# Designing a minibinder for a DM2 domain-containing protein

The target is a DM2 domain-containing protein from Mesangiospermae.

Target sequence: MATISRVFGACRVLMAKAATTPAATATGKEGKGILKLVRVSPPLASFSGETELSRATAVKKVWEYVKLHNLQNPLNKREIQCDDKLKAIFAGKDTVGITEVMKLLSPHFPKAV

Starting binder, the first template: QPYDYDNLDDDTYSRIMTQMAKELERLEREEKENPELREMVDQAFEDYRDSSIEMAKALERRAAAEAAAAAASHHQ

Predicted structure:
Amino acid sequence: MATISRVFGACRVLMAKAATTPAATATGKEGKGILKLVRVSPPLASFSGETELSRATAVKKVWEYVKLHNLQNPLNKREIQCDDKLKAIFAGKDTVGITEVMKLLSPHFPKAV
Amino acid sequence: QPYDYDNLDDDTYSRIMTQMAKELERLEREEKENPELREMVDQAFEDYRDSSIEMAKALERRAAAEAAAAAASHHQ
């Protein structure tokens, strides 16, 4: 099935890019550092222990929490079974899909100008 | 939208991860028509999660190195 291979290949390409960290560009992308640390909502700040986060760091902290506490459903690893702390940042949902994490974190960040 | 791998930053990270999430949801639809794909689709979801973690770690390491370099240059 060629379609499955294409998506799997896309994931591997992204992992390879991250592992082979290219030299940071010196081009002047002012106001836009590598991590865009912004003030986050109080629920996300309480969850993460930080008042300012980048979106990438927030996603990573969620995944590390999920893995540490074994919150993925063992019969459906694509599904996170939210505990009380995750419900506080995931709109009170009992379960969320792996693909929903970015969408559910977005309201906790200020809108881009 | 083409991915901007050469200038990976927090905004590009978000765009890439959102696009890959859409691709994974399409794979789930195909899996319903073809259940033998389950293990490959499960692996793609795991790769997505692992990639999101590793890319975030890479961004954090580069930002920390940049901050350390800036701090060192202020001490002459």

All structures and outcomes here are computed predictions, and none comes from an experiment.

## M20F and E23F

Problem: Claim: the M20F/E23F variant and the template are predicted to bind about equally. True or false?

Solution: True, so the template stays. In the binder's first helix, F20 keeps methionine's contact with target C11 but loses L14, while F23 adds target F8 to the V7 contact that glutamate makes. The binder settles differently, and the hydrophobic gains and losses may cancel.

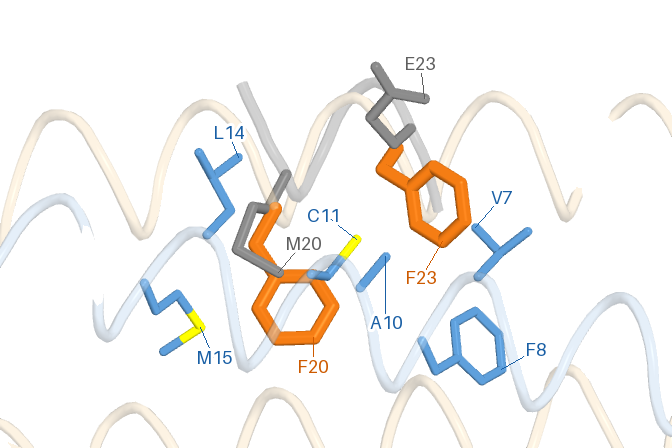
M20F and E23F near target V7, F8, C11 and L14, with old side chains gray, new ones orange and target residues blue. Only one of the repeated predictions is pictured each time, with dashes for its possible hydrogen bonds; the text counts only contacts that most of the models share.

## N34G, F45W and E54D

Problem: What is the predicted effect of N34G, F45W and E54D on binding?

Solution: Negative. In the binder's second helix, W45 keeps target R78 and T99 and adds I98, while D54 loses a faint contact with target A18. Binder loop position 34 has no lasting contact either way. The binder moves, and its E31 loses a salt bridge to target R78, though its E25 gains one. Tryptophan's bulk or glycine's flexibility could be responsible.

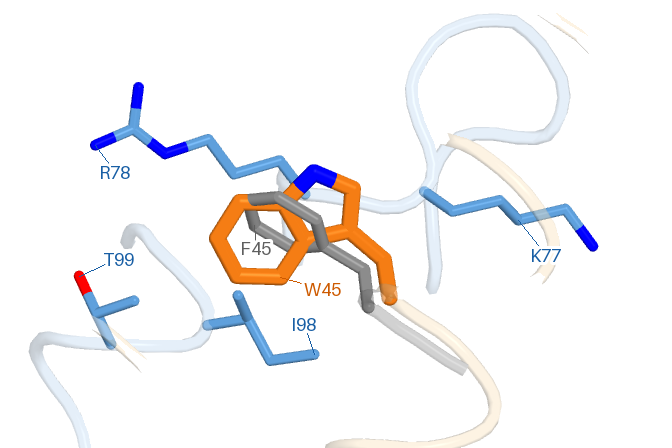
F45W beside target R78, I98 and T99.

## D47I and E54F

Problem: True or false: compared with the template, D47I and E54F change predicted binding very little.

Solution: True, and neither is kept. In the second helix, I47 meets target F8 and C11 just as aspartate does. F54 rests against target M15 and A18, where glutamate only grazes A18. Losses elsewhere, including binder S52's hydrogen bond to target W63, may offset the added packing.

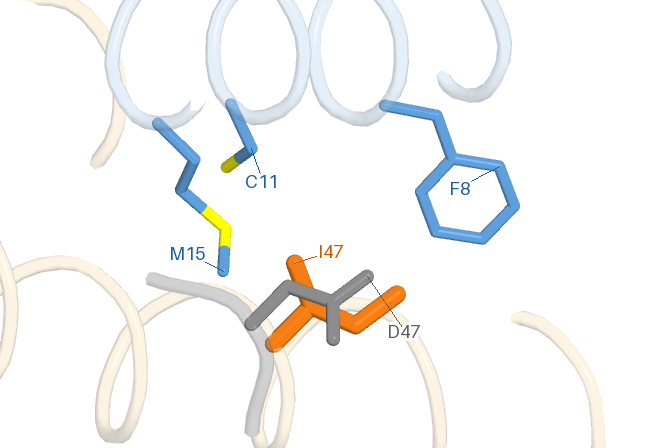
D47I beside target F8, C11 and M15.

## E60I and R61M

Problem: Do E60I and R61M sacrifice predicted binding strength?

Solution: Yes, severely, and the variant cannot be placed reliably on the target. In the template's second helix, E60 hydrogen-bonds to target T57, forms a salt bridge with K60 and touches L35, while binder R61 has no stable partner. Isoleucine can make neither polar bond, so E60I is the likelier cause.

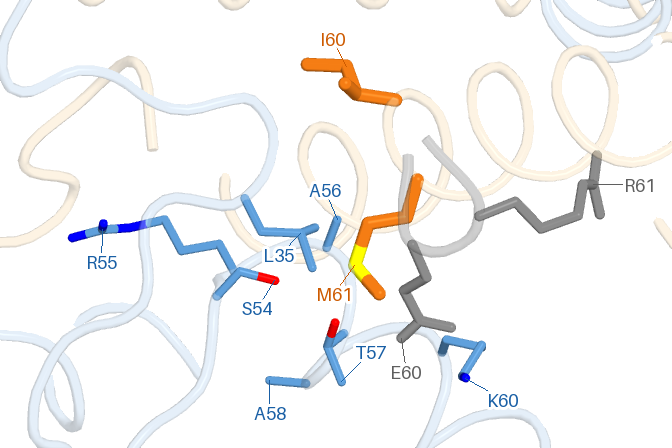
E60I and R61M, overlaid on the template's pose, near target L35, T57 and K60.

## M17F, Q43R and F45W

Problem: What is the expected binding outcome of M17F, Q43R and F45W?

Solution: Probably much weaker binding. In the first helix, F17 retains the contact with target M102. In the second, R43 loses glutamine's contact with target F8, and W45 again adds target I98. Both variants carrying F45W move the binder and separate its L24 from target T99, which suggests crowding, although neither isolates that swap.

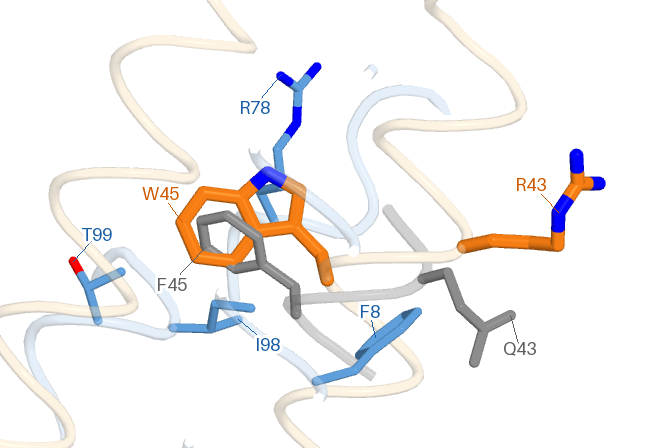
F45W and Q43R with target F8, R78, I98 and T99.

## R49I and K57R

Problem: Is it correct to say that the R49I/K57R variant outperforms the template in predicted binding?

Solution: Correct, and it becomes the template. In the second helix, R49 touches target W63 and hydrogen-bonds to Q72, but puts a positive charge near target K67. I49 gives up that bond and lies against target W63, K67 and I98. Binder R57 forms a salt bridge with target E64, which lysine only brushes, and binder E46 picks up target K67 and Q72. Less repulsion and better charge pairing may both contribute.

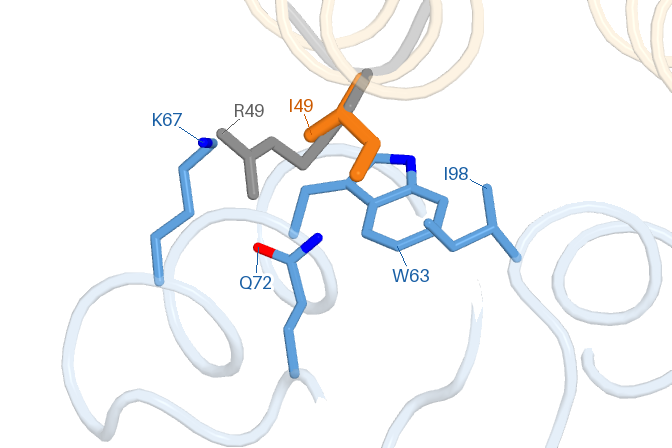
R49I among target W63, K67, Q72 and I98.

## Y13D, A21E and F45L

Problem: Claim: the Y13D/A21E/F45L variant and the template are predicted to bind about equally. True or false?

Solution: False; predicted binding is far worse. In the first helix, Y13 lies against target A56 and V59, whereas D13 turns to target K17, G33 and I34. Binder E21 leaves target T99 for M102 and K103, and the smaller L45 loses target I98 and T99. The repositioned binder also loses D10's backbone hydrogen bond to target I34. New salt bridges apparently cannot compensate.

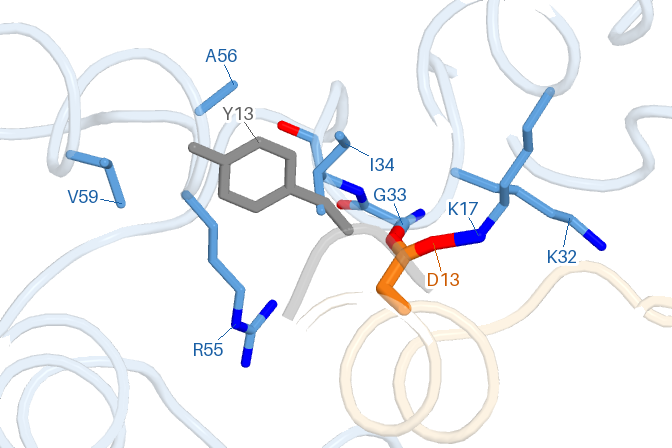
Y13D with target K17, G33, I34, A56 and V59.

## L24Y and I49M

Problem: How do L24Y and I49M affect modelled binding?

Solution: Negatively. In the first helix, Y24 meets target V7 in place of leucine's partner, T99. Binder M49 retains isoleucine's contacts and adds target Q72. Losing target T99 or introducing a more flexible side chain might explain the decline, but the contacts do not settle it.

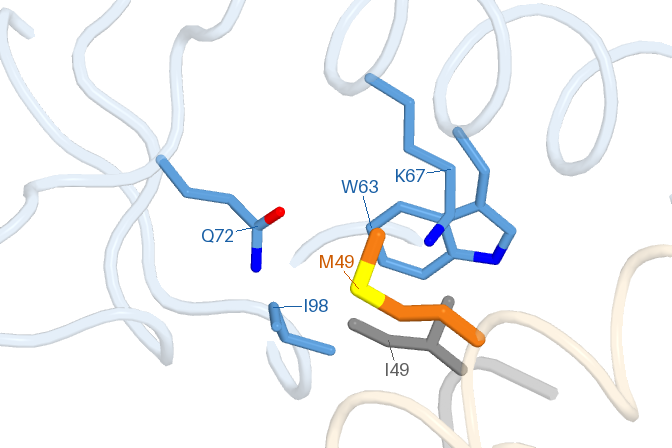
I49M among target W63, K67, Q72 and I98.

## Y5W, M17Q and R62M

Problem: True or false: Y5W, M17Q and R62M leave predicted binding nearly unchanged.

Solution: False; predicted binding improves, and this variant becomes the template. In the binder's opening loop, W5 extends tyrosine's contacts with target L14 and K17 to A10 and V13. In the second helix, M62 keeps arginine's contact with target I34 and adds A18. Binder Q17 still meets target M102. Broader hydrophobic coverage plausibly helps, though no single swap can take the credit.

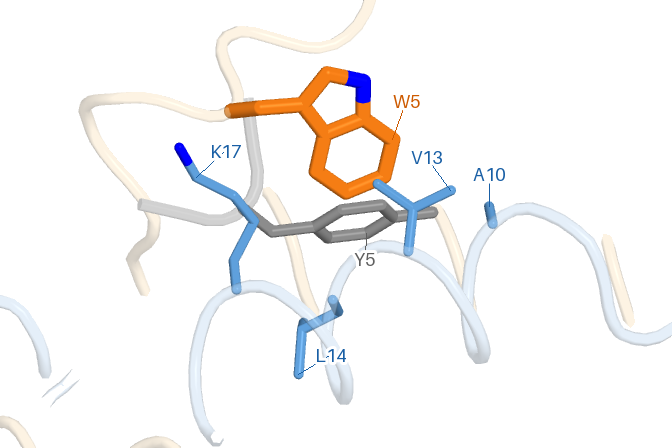
Y5W beside target A10, V13, L14 and K17.

## A58Y, R61F and A70F

Problem: Do A58Y, R61F and A70F cost binding strength in the prediction?

Solution: Yes, predicted strength falls. In the second helix, Y58 touches target A18 in place of alanine's partner, M15. Binder positions 61 and 70 have no lasting contact before or after. Binder W5 also loses target V13, so the extra bulk may disturb existing packing.

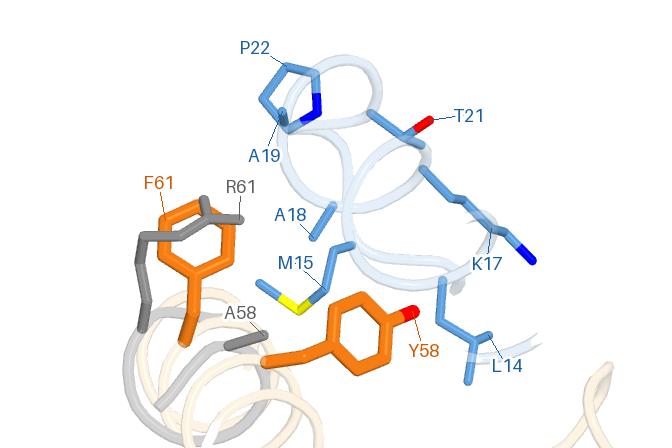
A58Y and R61F with target L14, M15 and A18.

## W5Y and R57D

Problem: What binding outcome is expected from W5Y and R57D?

Solution: Probably greatly diminished binding. Back in the opening loop, Y5 keeps target V13 and L14 but loses A10 and K17. Binder D57 pairs with target K60, yet replaces arginine's salt bridge to target E64 with a nearby like charge. Reduced packing and repulsion may both matter.

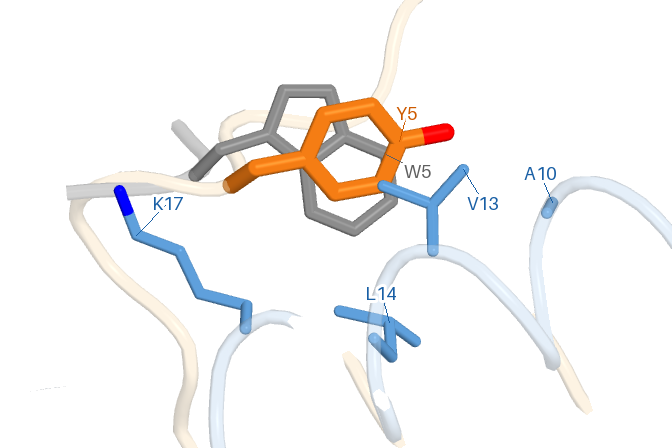
W5Y beside target A10, V13, L14 and K17.

## A21R and D50Y

Problem: Is it correct that the A21R/D50Y variant is predicted to bind better than the template?

Solution: Incorrect; it underperforms by a wide margin. In the first helix, R21 touches target T99 as alanine does. In the second, Y50 trades aspartate's salt bridge with target K67 for contact with W63. The binder moves, and its D10 separates from target I34 and S54. The aromatic contact seems a poor substitute for these interactions.

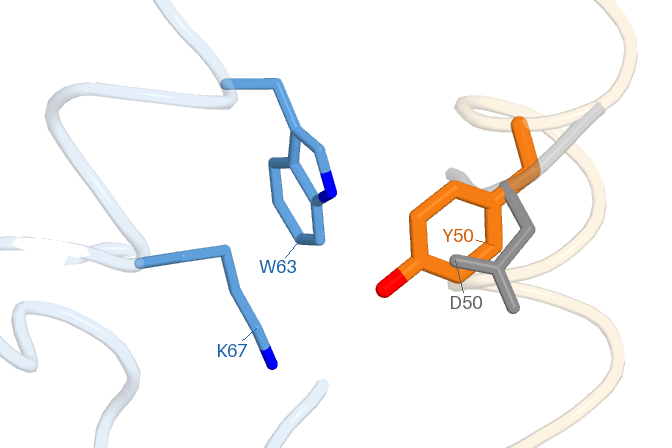
D50Y beside target W63 and K67.

## L24A and E46L

Problem: Claim: the L24A/E46L variant matches the template in computed binding. True or false?

Solution: False; computed binding is much worse. In the first helix, L24 contacts target V7 and T99, while the shorter A24 hardly reaches T99. In the second, L46 cannot make glutamate's hydrogen bond to target Q72. Either loss could unsettle the binder, which moves and again loses D10's bond to target I34.

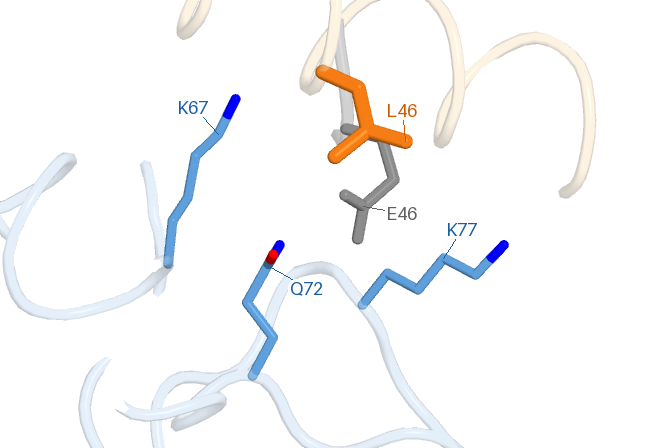
E46L near target K67, Q72 and K77.

## E23F, D42Y and R61V

Problem: What is the computed effect of E23F, D42Y and R61V on binding?

Solution: Negative, and strongly so, with no dependable placement of the binder. In the template, E23 touches target R6 and V7, binder D42 in the second helix pairs with target R78, and binder R61 lacks a regular partner. E23F is tolerated in an earlier combination, so suspicion falls on removing the D42 salt bridge, though the template has since changed.

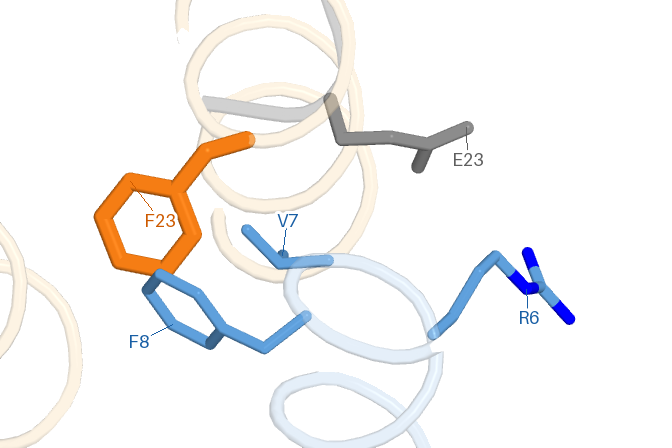
E23F, overlaid on the template's pose, near target R6, V7 and F8.

## L27Q and R38W

Problem: True or false: L27Q and R38W make little difference to predicted binding.

Solution: False; predicted binding deteriorates sharply, and the binder's position becomes uncertain. In the template's first helix, L27 rests against target T3 and V7, while R38 in the second only skims target L75 and R78. Polar glutamine may spoil the hydrophobic contact, or tryptophan may not fit.

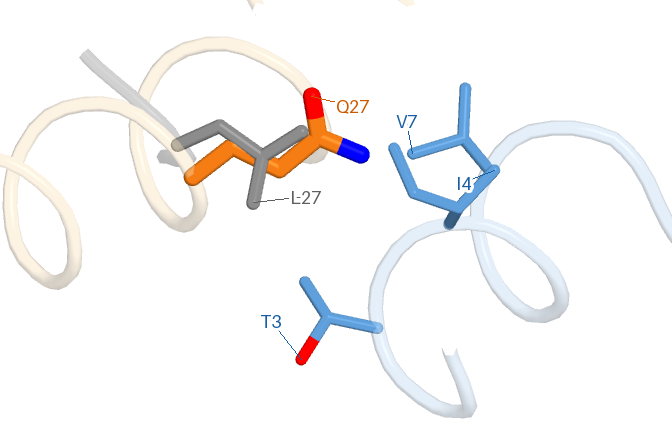
L27Q, overlaid on the template's pose, near target T3, I4 and V7.

## L8I and L59H

Problem: Is modelled binding strength sacrificed by L8I and L59H?

Solution: Yes, a great deal. In the opening loop, I8 loosens leucine's contact with target L14. In the second helix, H59 keeps target I34 and adds L35, but brings a polar ring to these nonpolar side chains. Binder D9 and D10 both lose target I34, suggesting that this target loop is sensitive to its neighbors.

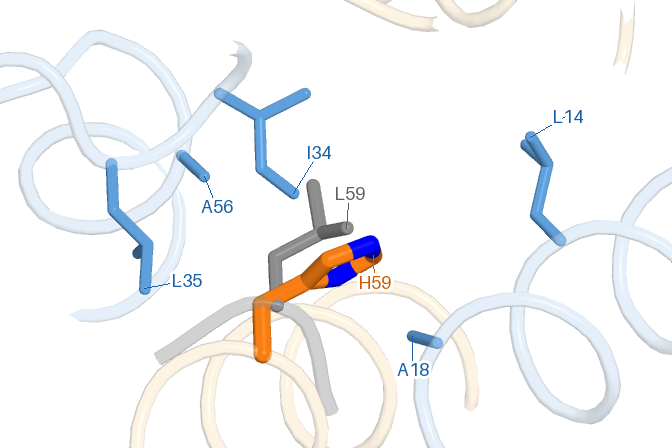
L59H near target L14, I34 and L35.

## Y3Q and A56T

Problem: What are Y3Q and A56T expected to do to binding?

Solution: Probably weaken it greatly. In the opening loop, Q3 loses tyrosine's contact with target A10. In the second helix, T56 meets target A56 and K60 as alanine does. The binder moves, and its W5 loses target A10, V13 and L14. Binder Y3 may brace the loop, or threonine may crowd a tight spot.

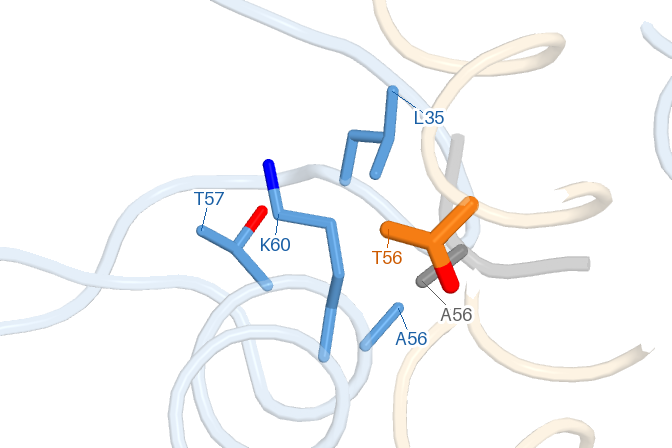
Binder swap A56T near target L35, A56, T57 and K60.

## Q17K and R57K

Problem: Is it correct to expect the Q17K/R57K variant to outperform the template in binding?

Solution: Incorrect; it is predicted to fall far short. In the first helix, K17 loses glutamine's contact with target M102 and approaches the positive target K103. Binder K57 loses arginine's salt bridge to target E64. Added repulsion and lost attraction are both plausible causes.

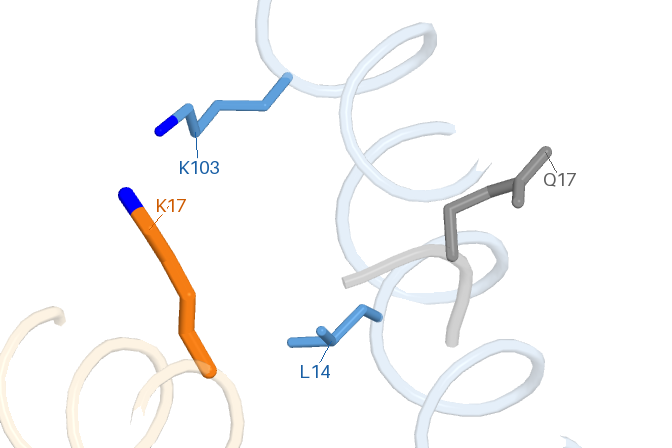
Q17K near target L14 and K103, with the template overlaid on the variant's pose.

## The final design

The best design carries Y5W, M17Q, R49I, K57R and R62M, and is predicted to bind far better than the starting binder.

Final sequence: QPYDWDNLDDDTYSRIQTQMAKELERLEREEKENPELREMVDQAFEDYIDSSIEMARALERMAAAEAAAAAASHHQ

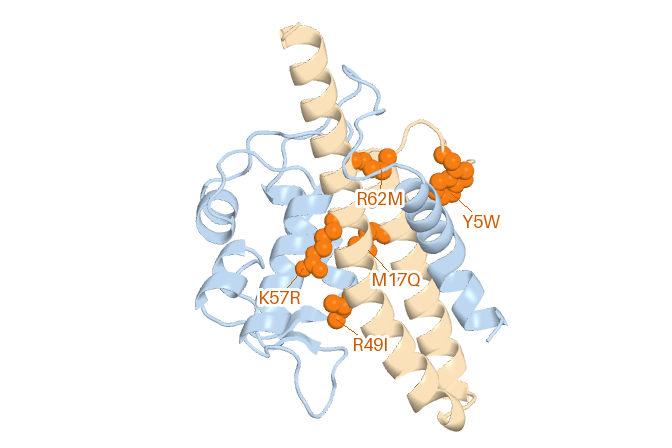
The final complex, with the target pale blue, the binder pale orange and side chains that differ from the start as orange spheres.

## What this target wants from a binder

Because the swaps come in groups, preferences at single positions are inferences.

The predictions favor hydrophobic side chains sized to their sites. Aromatic binder Y3 and W5 cover target A10, with W5 extending to V13 and L14. Binder L24 and L27 meet target V7, binder Y13 meets target A56 and V59, and binder F45 meets target I98 and T99. Uncharged I49 suits target W63, while binder L59 and M62 suit target I34.

They also favor matched polar partners: arginine at binder 57 for target E64, and acidic binder D42, E46, D50 and E60 for target R78, Q72, K67 and K60, respectively. Binder D10's hydrogen bonds to the target backbone appear worth preserving, since several much poorer variants lose the one to target I34.

The predictions disfavor variants that put a positive charge at binder 17 or 49 or a negative one at 57, replace salt-bridging acids with nonpolar or aromatic residues, or enlarge binder A21, F45, A56 or A58. Added contacts tend to help only when the binder stays seated and its established interactions largely survive.